Researcher: The target is a cupin domain-containing protein from Alphaproteobacteria, possibly a single domain of it.

Target sequence: MAMHHQTAADARWRPAFDGVDLAPLNMKDGKGSFLLRFKAGAVCPMHTHPGGEEIYVVSGKGRLNELAIAAGDFIHTPPGESHTLHAETDVLIHVITPEPVVF

Starting minibinder: NERLEDDILFLASFVREVLETAIELGETKEPETRRMFRQALKDQEEMLREVEAGELDNYEYPPEFIERLRRAFEEFKREVEKVLAQ

Computed backbone of the complex, before any changes:
Amino acid sequence: MAMHHQTAADARWRPAFDGVDLAPLNMKDGKGSFLLRFKAGAVCPMHTHPGGEEIYVVSGKGRLNELAIAAGDFIHTPPGESHTLHAETDVLIHVITPEPVVF
Amino acid sequence: NERLEDDILFLASFVREVLETAIELGETKEPETRRMFRQALKDQEEMLREVEAGELDNYEYPPEFIERLRRAFEEFKREVEKVLAQ
Repeated sequence: MAMHHQTAADARWRPAFDGVDLAPLNMKDGKGSFLLRFKAGAVCPMHTHPGGEEIYVVSGKGRLNELAIAAGDFIHTPPGESHTLHAETDVLIHVITPEPVVF
Repeated sequence: NERLEDDILFLASFVREVLETAIELGETKEPETRRMFRQALKDQEEMLREVEAGELDNYEYPPEFIERLRRAFEEFKREVEKVLAQ
């Protein structure tokens, strides 16, 4: 078991959707943690997580479905819930998916 | 490097899950959704090209991983093209 350390500069940002980038942090077998970065006005489209997910809002504000979210917020979405994130400002979130998202 | 490989496969699966959710919800006719999937296809194609060329992460991915990623991309491409042809 080795510590995994990654600086902000090491983040491997890749486009996921228009105005939405994804950077993996600690992924294995389709589960783990990653970052999502939104430009103001960007939308992460409706999707589901079979095992749910945990979201921490690092910076910015927006809406998860109709729920107002802001920096410092924590959200647990239950398994099978679909949701859309609408960024009102630039937004950075940290996401944990405890079950695989595989194709 | 297994970590880098897992990261790429996760990105691809995350994007594909959104397409499959849109299909399940009957939302594939919306112009904004269709633009989103066209752009996602371009982005995934570029990532595959970078992986094949050894340009992504300054790392030469193993041939068997490249083939796995290529297959995943071709499946995604077929699904996007079916949606866009409707």

Modeller: Every structure and binding outcome here is a prediction, with no laboratory measurement behind it.

Researcher: Would Glu30Arg with Met36Ile likely compromise the binder's hold on the target?

Modeller: Unlikely; the predicted hold stays about the same. Binder position 30, in a loop, has no lasting contact with either charge. In helix 2, isoleucine lies against target Phe17 and Pro45 just as methionine does, one hydrophobic side chain standing in for another. The starting design remains the template, the best so far.

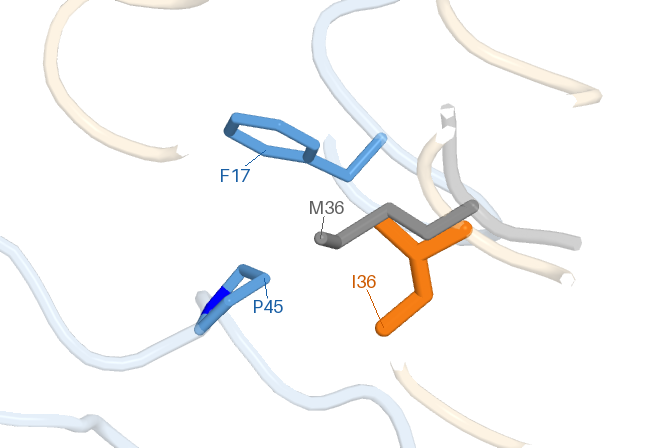
Met36Ile beside target Phe17 and Pro45, with the old side chain gray, the new one orange and target residues blue. Only one of the repeated predictions is pictured each time, with dashes for its possible hydrogen bonds; the description keeps to bonds found in a majority of the models.

Researcher: Is it correct to say that Glu17Phe with Thr21Pro outperforms the template?

Modeller: Incorrect; it is predicted to bind far worse. In the template's helix 1, Glu17 hydrogen-bonds to target Thr48, and Thr21 rests on target Met46 and His47. The variant cannot be placed reliably on the target. Proline lacks the backbone NH a helix needs and may distort it, though the phenylalanine could also contribute.

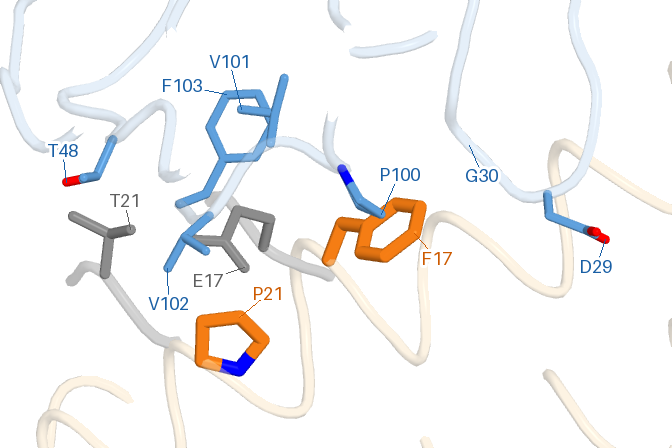
Glu17Phe and Thr21Pro, with target Thr48, Val101 and Phe103.

Researcher: How does Glu17Gly with Gln39Asn stack up against the template?

Modeller: Ahead of it in predicted binding, so this becomes the template. Glycine gives up the hydrogen bond to target Thr48 and only grazes target Phe103. In helix 2, Asn39 hydrogen-bonds to target Asp18, where glutamine has no stable partner. Either the new bond or the removal of a long charged side chain could help.

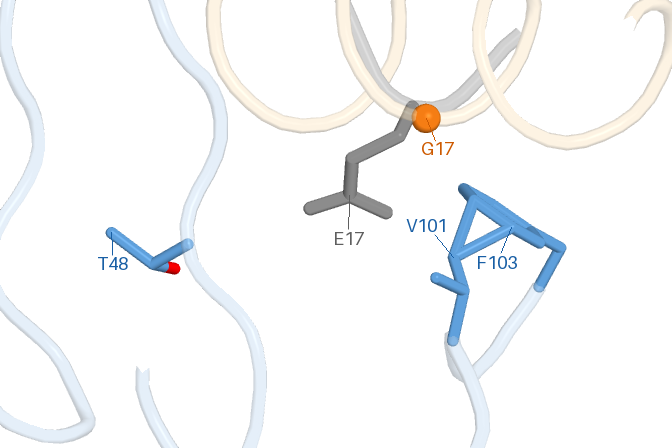
Glu17Gly, with target Thr48, Val101 and Phe103.

Researcher: What do Val15Leu and Gly17Ser do to the strength of the complex?

Modeller: Nothing notable, by prediction, and the template stays. In helix 1, leucine keeps valine's hydrophobic contacts with target Ala16 and Phe17. Serine reaches target His47, but the added contact brings no net gain.

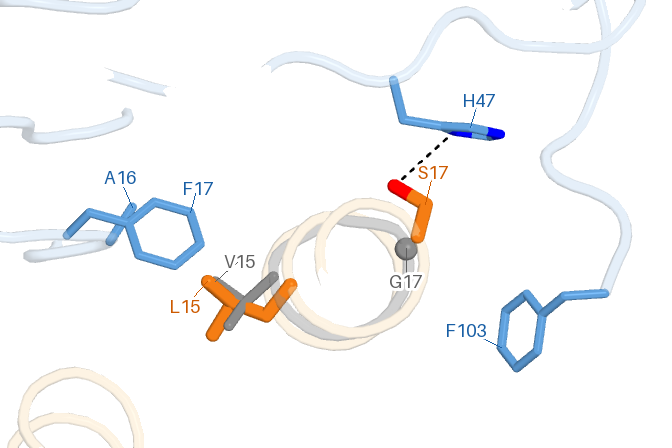
Val15Leu and Gly17Ser, with target Ala16, Phe17, His47 and Phe103.

Researcher: Were the binder to carry Leu11Ile and Val18Trp, how would it fare?

Modeller: Likely on par with the template, which is kept. Both sit in helix 1. Ile11 retains target Arg14 but trades Ala16 and Leu22 for Pro24. Trp18 keeps target Phe17 and Pro45, loses His47 and hydrogen-bonds to the Pro45 backbone. Gains and losses may cancel.

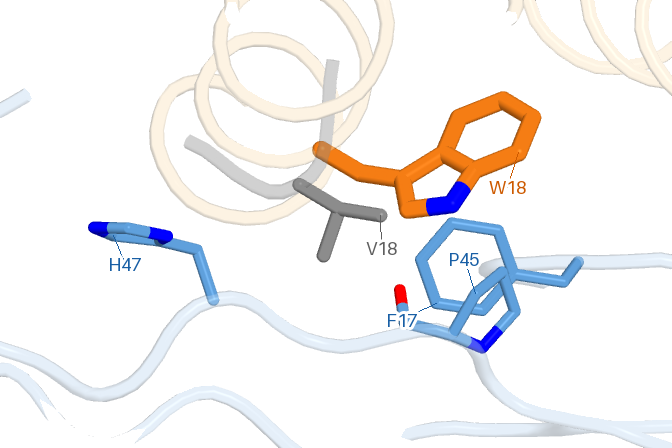
Val18Trp, with target Phe17, Pro45 and His47.

Researcher: Pick the right word for binding with Val18Ile and Asn39Ser: stronger or weaker?

Modeller: Neither; it is computed to be about equal and is not adopted. Ile18 stays on target Phe17 and Pro45 while leaving His47. Ser39 loses the hydrogen bond to target Asp18, which suggests that bond is dispensable.

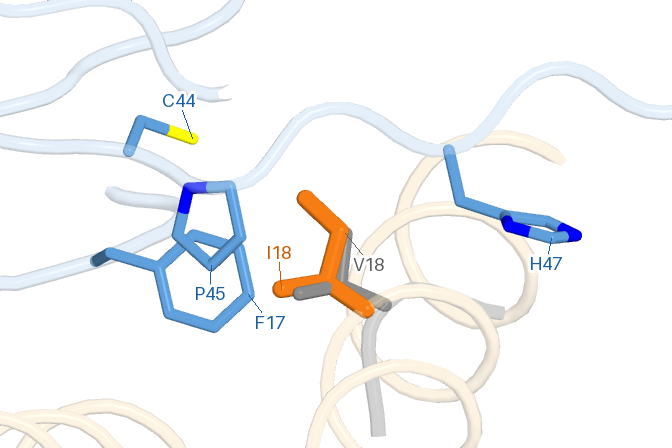
Val18Ile, with target Phe17, Cys44, Pro45 and His47.

Researcher: Would Gly17Asn with Glu20Arg likely loosen the binder's hold?

Modeller: Unlikely; the hold probably stays the same, as does the template. Asn17 hydrogen-bonds to the backbone of target Thr48 and leans on target Phe103. A turn along helix 1, Glu20 only brushes that ring and arginine finds no lasting partner, which may be why the charge reversal is tolerated.

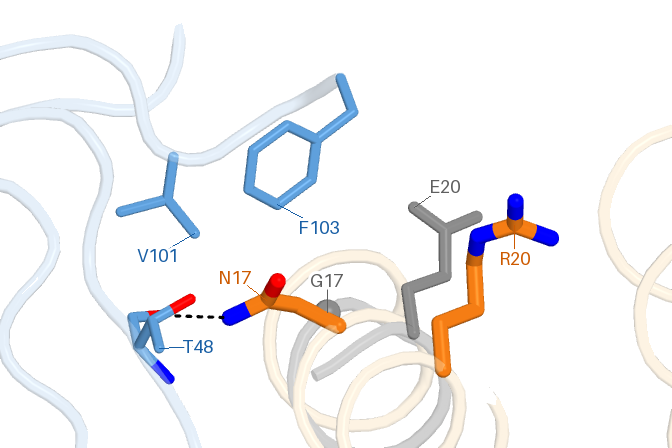
Gly17Asn and Glu20Arg, with target Thr48, Val101 and Phe103.

Researcher: Is it correct that Phe10Leu with Gly17Ala binds better than the template?

Modeller: Incorrect; predicted performance is on par, so neither edit is kept. In helix 1, Leu10 preserves phenylalanine's contacts with target Leu22, Met27 and Phe34, losing Gly30 and Val101 but adding Pro24. That hydrophobic patch seems to accept an aliphatic side chain too. Ala17 just skims target His47 and His49.

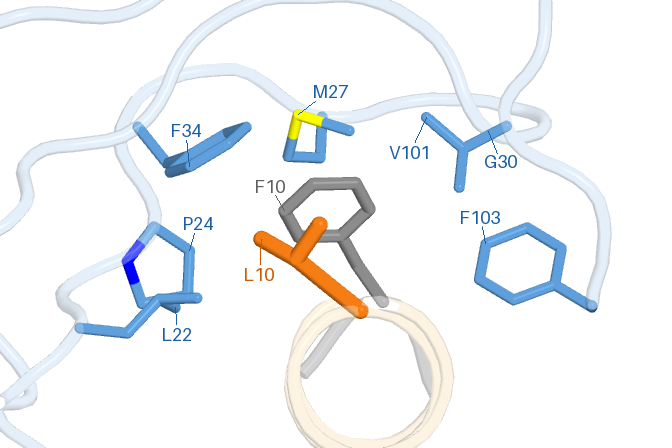
Phe10Leu, with target Leu22, Pro24, Met27, Gly30, Phe34 and Val101.

Researcher: How does Arg3Leu with Phe14Ser compare with the template?

Modeller: Far behind it in the predictions, with no trustworthy bound arrangement. Near the start of the template's helix 1, Arg3 touches target His4 and hydrogen-bonds to Asn26, a bond leucine cannot make. Binder Phe14 nestles among target Phe17, Leu22, Phe34 and Leu36. A small polar serine would leave that hydrophobic site unfilled, a plausible cause, although the edits are not separated.

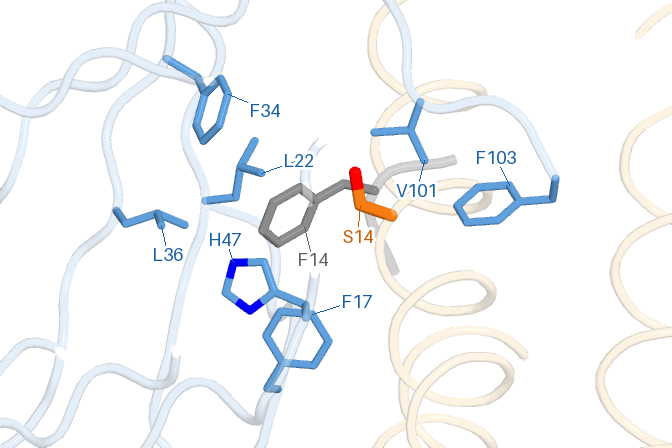
Phe14Ser, with target Phe17, Leu22, Phe34 and Leu36.

Researcher: What effect do Thr21Ser and Asn39Gln have on the strength of the complex?

Modeller: Nothing notable is predicted, and the template stands. Ser21 keeps threonine's contact with target His47 and adds hydrogen bonds to the backbone and side chain of target Thr48. Gln39 drops the bond to target Asp18. Exposed hydrogen bonds compete with water, so such exchanges may be worth little.

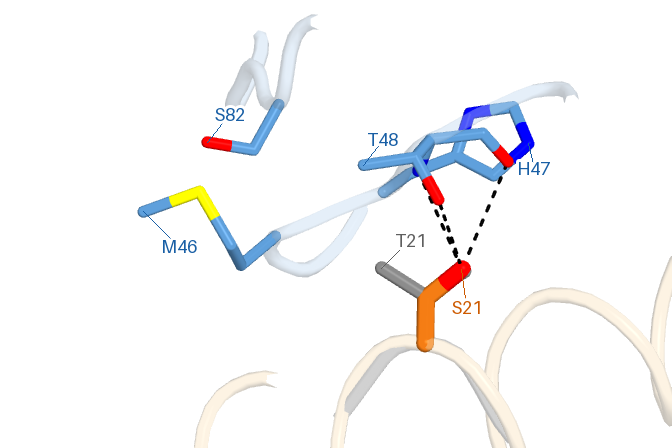
Thr21Ser, with target Met46, His47, Thr48 and Ser82.

Researcher: If the binder carried Leu4Ala and Leu25Val, how would it fare?

Modeller: Likely level with the template, which is retained. Ala4 loses leucine's contact with target Arg12, and position 25 swaps a glancing touch on target Ser82 for one on Met46. These opposite ends of helix 1 appear to contribute little here.

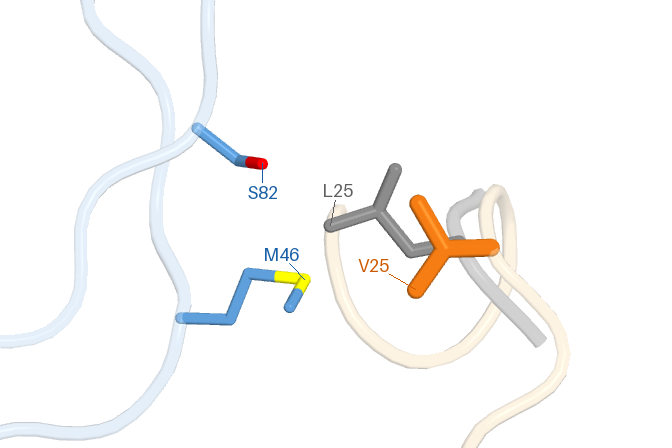
Leu25Val, with target Met46 and Ser82.

Researcher: Stronger or weaker binding for Glu20Gln with Asp43Leu?

Modeller: Stronger, by prediction, making this the new template. Gln20 loses glutamate's faint contact with target Phe103. In helix 2, Asp43 lies against target Pro15, whereas leucine covers both Pro15 and Phe17. Replacing a carboxylate with a hydrocarbon suits those nonpolar rings, but both edits remove negative charge and neither is isolated.

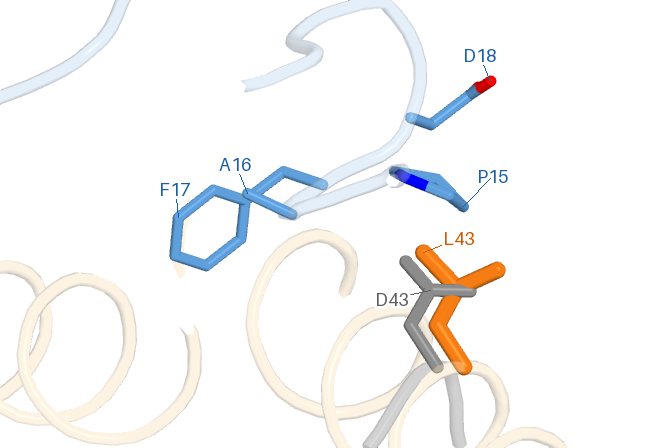
Asp43Leu, with target Pro15, Ala16, Phe17 and Asp18.

Researcher: Would Glu27Leu with Met36Ile likely compromise the hold?

Modeller: Yes, likely compromising it, so the template is unchanged. In the binder's loop, Glu27 grazes target Pro45, while leucine settles on Met46. Ile36 again keeps target Phe17 and Pro45, but neighbouring binder Phe37 loses Phe17. Met36Ile is tolerated in the earlier pairing, so the cost may come from Leu27 or from the altered surroundings.

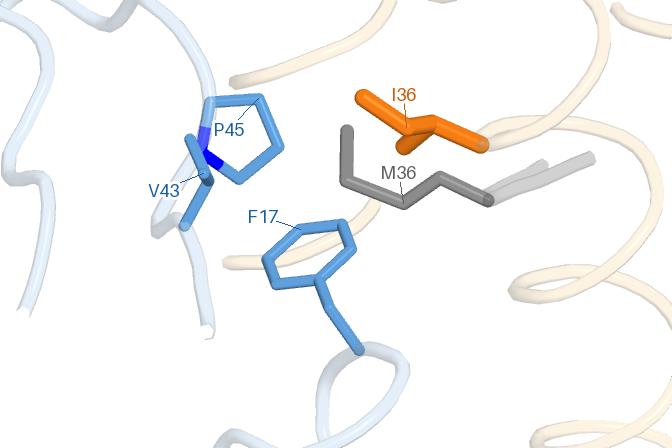
Met36Ile, with target Phe17, Val43 and Pro45.

Researcher: Is it correct to say that Val15Ile outperforms the template?

Modeller: Incorrect; it is predicted to underperform by a wide margin. Isoleucine touches target Ala16 and Phe17 as valine does, while binder Phe14 changes partners and binder Phe37 leaves target Phe17. Those contacts don't readily explain so large a drop. Leucine is tolerated on an earlier template, so branching or the newer neighbours may matter more than size alone.

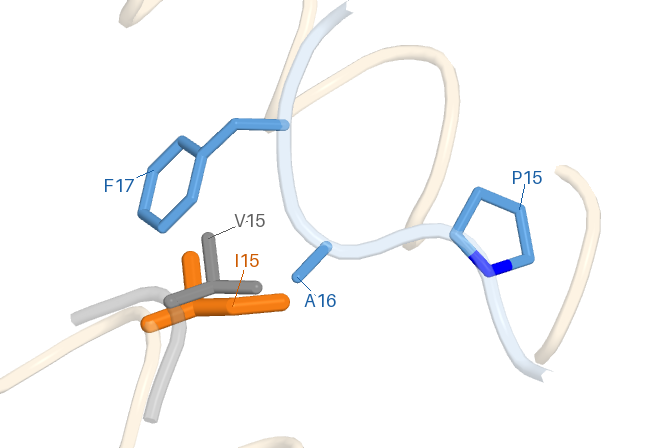
Val15Ile, with target Pro15, Ala16 and Phe17.

Researcher: How does Phe37Leu stack up against the template?

Modeller: Far behind it in modelled binding. From helix 2, Phe37 contacts target Phe17; leucine makes no lasting contact, and binder Met36 and Ala40 lose that ring too. The aromatic side chain probably helps seat this whole stretch of helix around target Phe17.

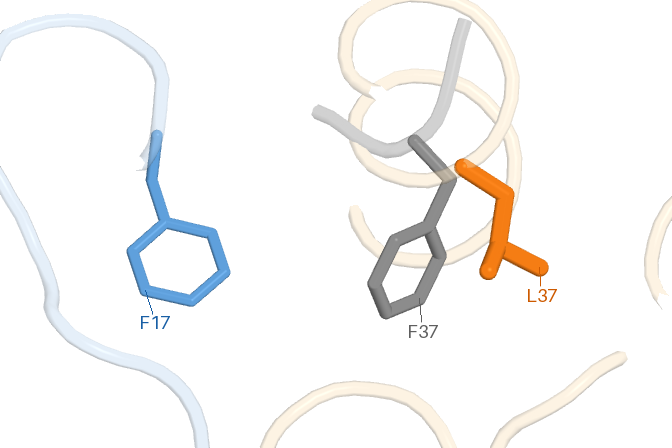
Phe37Leu, with target Phe17.

Researcher: What do Asp7Met and Leu11Thr do to the strength of the complex?

Modeller: They are predicted to weaken it greatly. In helix 1, Met7 keeps aspartate's contact with target Pro24 and adds Arg12, though it cannot pair with that residue's charge. Thr11 retains only Arg14 of leucine's target partners, abandoning Ala16 and Leu22. Isoleucine loses those as well without a net penalty, so threonine's smaller, polar side chain or the missing aspartate may be responsible.

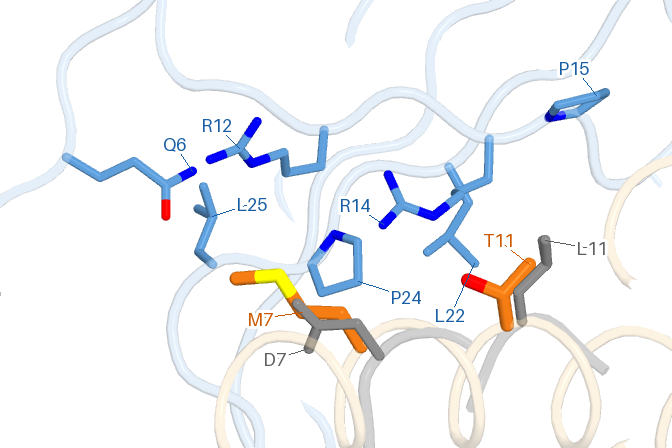
Leu11Thr and Asp7Met, with target Arg12, Arg14, Leu22 and Pro24.

Researcher: Were the binder to carry Val18Gly, how would it fare?

Modeller: Likely better than the template, which it replaces. Valine presses on target Phe17, Cys44 and Pro45, while glycine only brushes Phe17 and Pro45. However, binder Phe14 gains target Phe34 and Cys44, and binder Thr21 hydrogen-bonds to the backbone of target Met46. Larger residues at 18 are tolerated in earlier pairings, but removing the side chain may let helix 1 settle closer, despite glycine's usual cost to a helix.

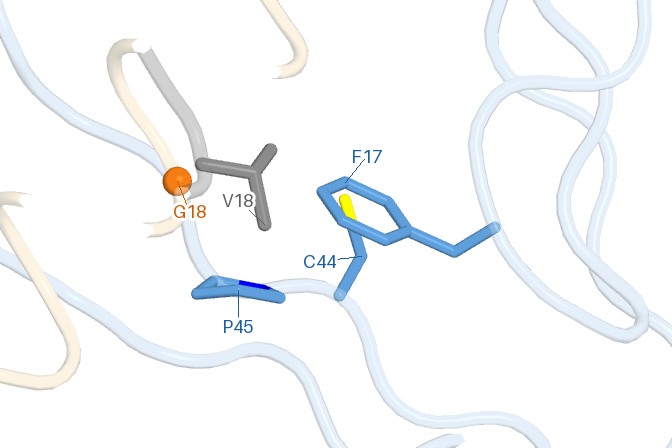
Val18Gly, with target Phe17, Cys44 and Pro45.

Researcher: Which word fits binding with Thr21Ala and Leu43Phe: stronger or weaker?

Modeller: Stronger, as computed, and both edits enter the template. Ala21 sheds threonine's hydrogen bonds to target Ser82 and the Met46 and His47 backbone, yet fits against all three and Pro45. Phe43 adds target Ala16 to leucine's Pro15 and Phe17. A snug methyl group and a broader ring could each improve the fit.

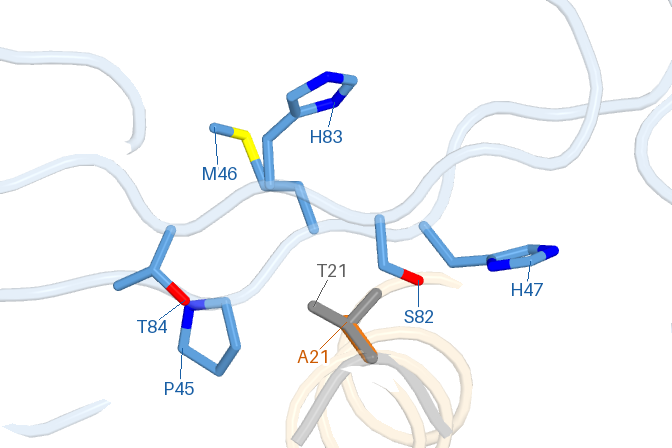
Thr21Ala, with target Pro45, Met46, His47 and Ser82.

Researcher: Would Asp6Lys likely compromise the binder's hold?

Modeller: Unlikely; the predicted hold is about the same, and the edit is not kept. Early in helix 1, Asp6 hydrogen-bonds to the backbone of target Asp29 while sitting near its like charge. Lysine removes both interactions and only grazes target Met27, and binder Arg3 now lies near the positive target Lys28. One repulsion may simply replace another.

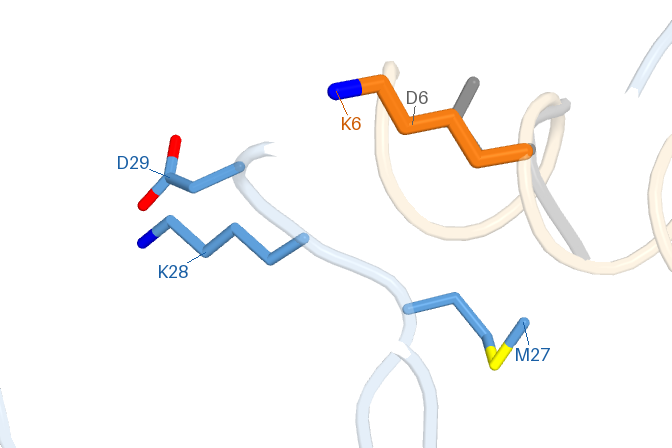
Asp6Lys, with target Met27, Lys28 and Asp29.

Researcher: Which design is best overall, and what does this target want?

Modeller: The best carries Glu17Gly, Val18Gly, Glu20Gln, Thr21Ala, Gln39Asn and Asp43Phe. It is predicted to bind far better than the start, with a confidently modelled interface.

Final sequence: NERLEDDILFLASFVRGGLQAAIELGETKEPETRRMFRNALKFQEEMLREVEAGELDNYEYPPEFIERLRRAFEEFKREVEKVLAQ

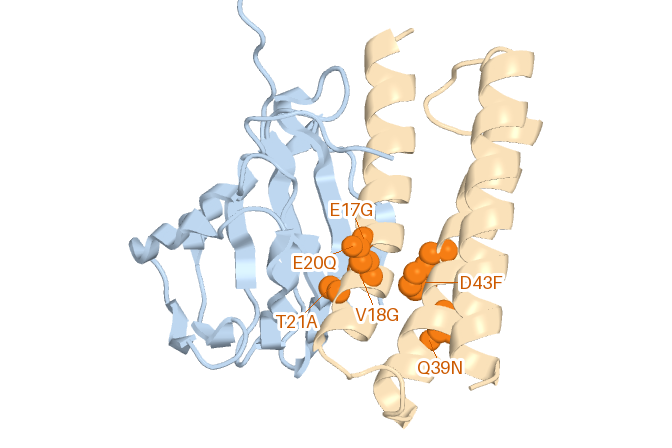
The final complex, with the target pale blue, the binder pale orange and side chains that differ from the start as orange spheres.

Modeller: The predictions favor hydrophobic cover of the target's strands from two helices. On helix 1, that means phenylalanine or leucine at 10 and Phe14 against target Leu22 and Phe34, with Leu11 and Val15 beside target Ala16. On helix 2, Met36, Phe37, Ala40 and Phe43 gather around target Phe17, and Phe37 has the clearest individual support.

Near target Pro45 to His47, they favor small residues: glycine at binder 18 and, less certainly, alanine at 21. Binder positions 17 and 39 accept several small or polar side chains, and extra hydrogen bonds alone offer no dependable gain. Arg3 and Asp7 are worth preserving as partners for target Asn26 and Arg12.

In the binder, the predictions argue against leucine at 37 and isoleucine at 15. From paired edits only, they also discourage proline within helix 1, small polar residues at 11 or 14, and Leu27 together with Ile36.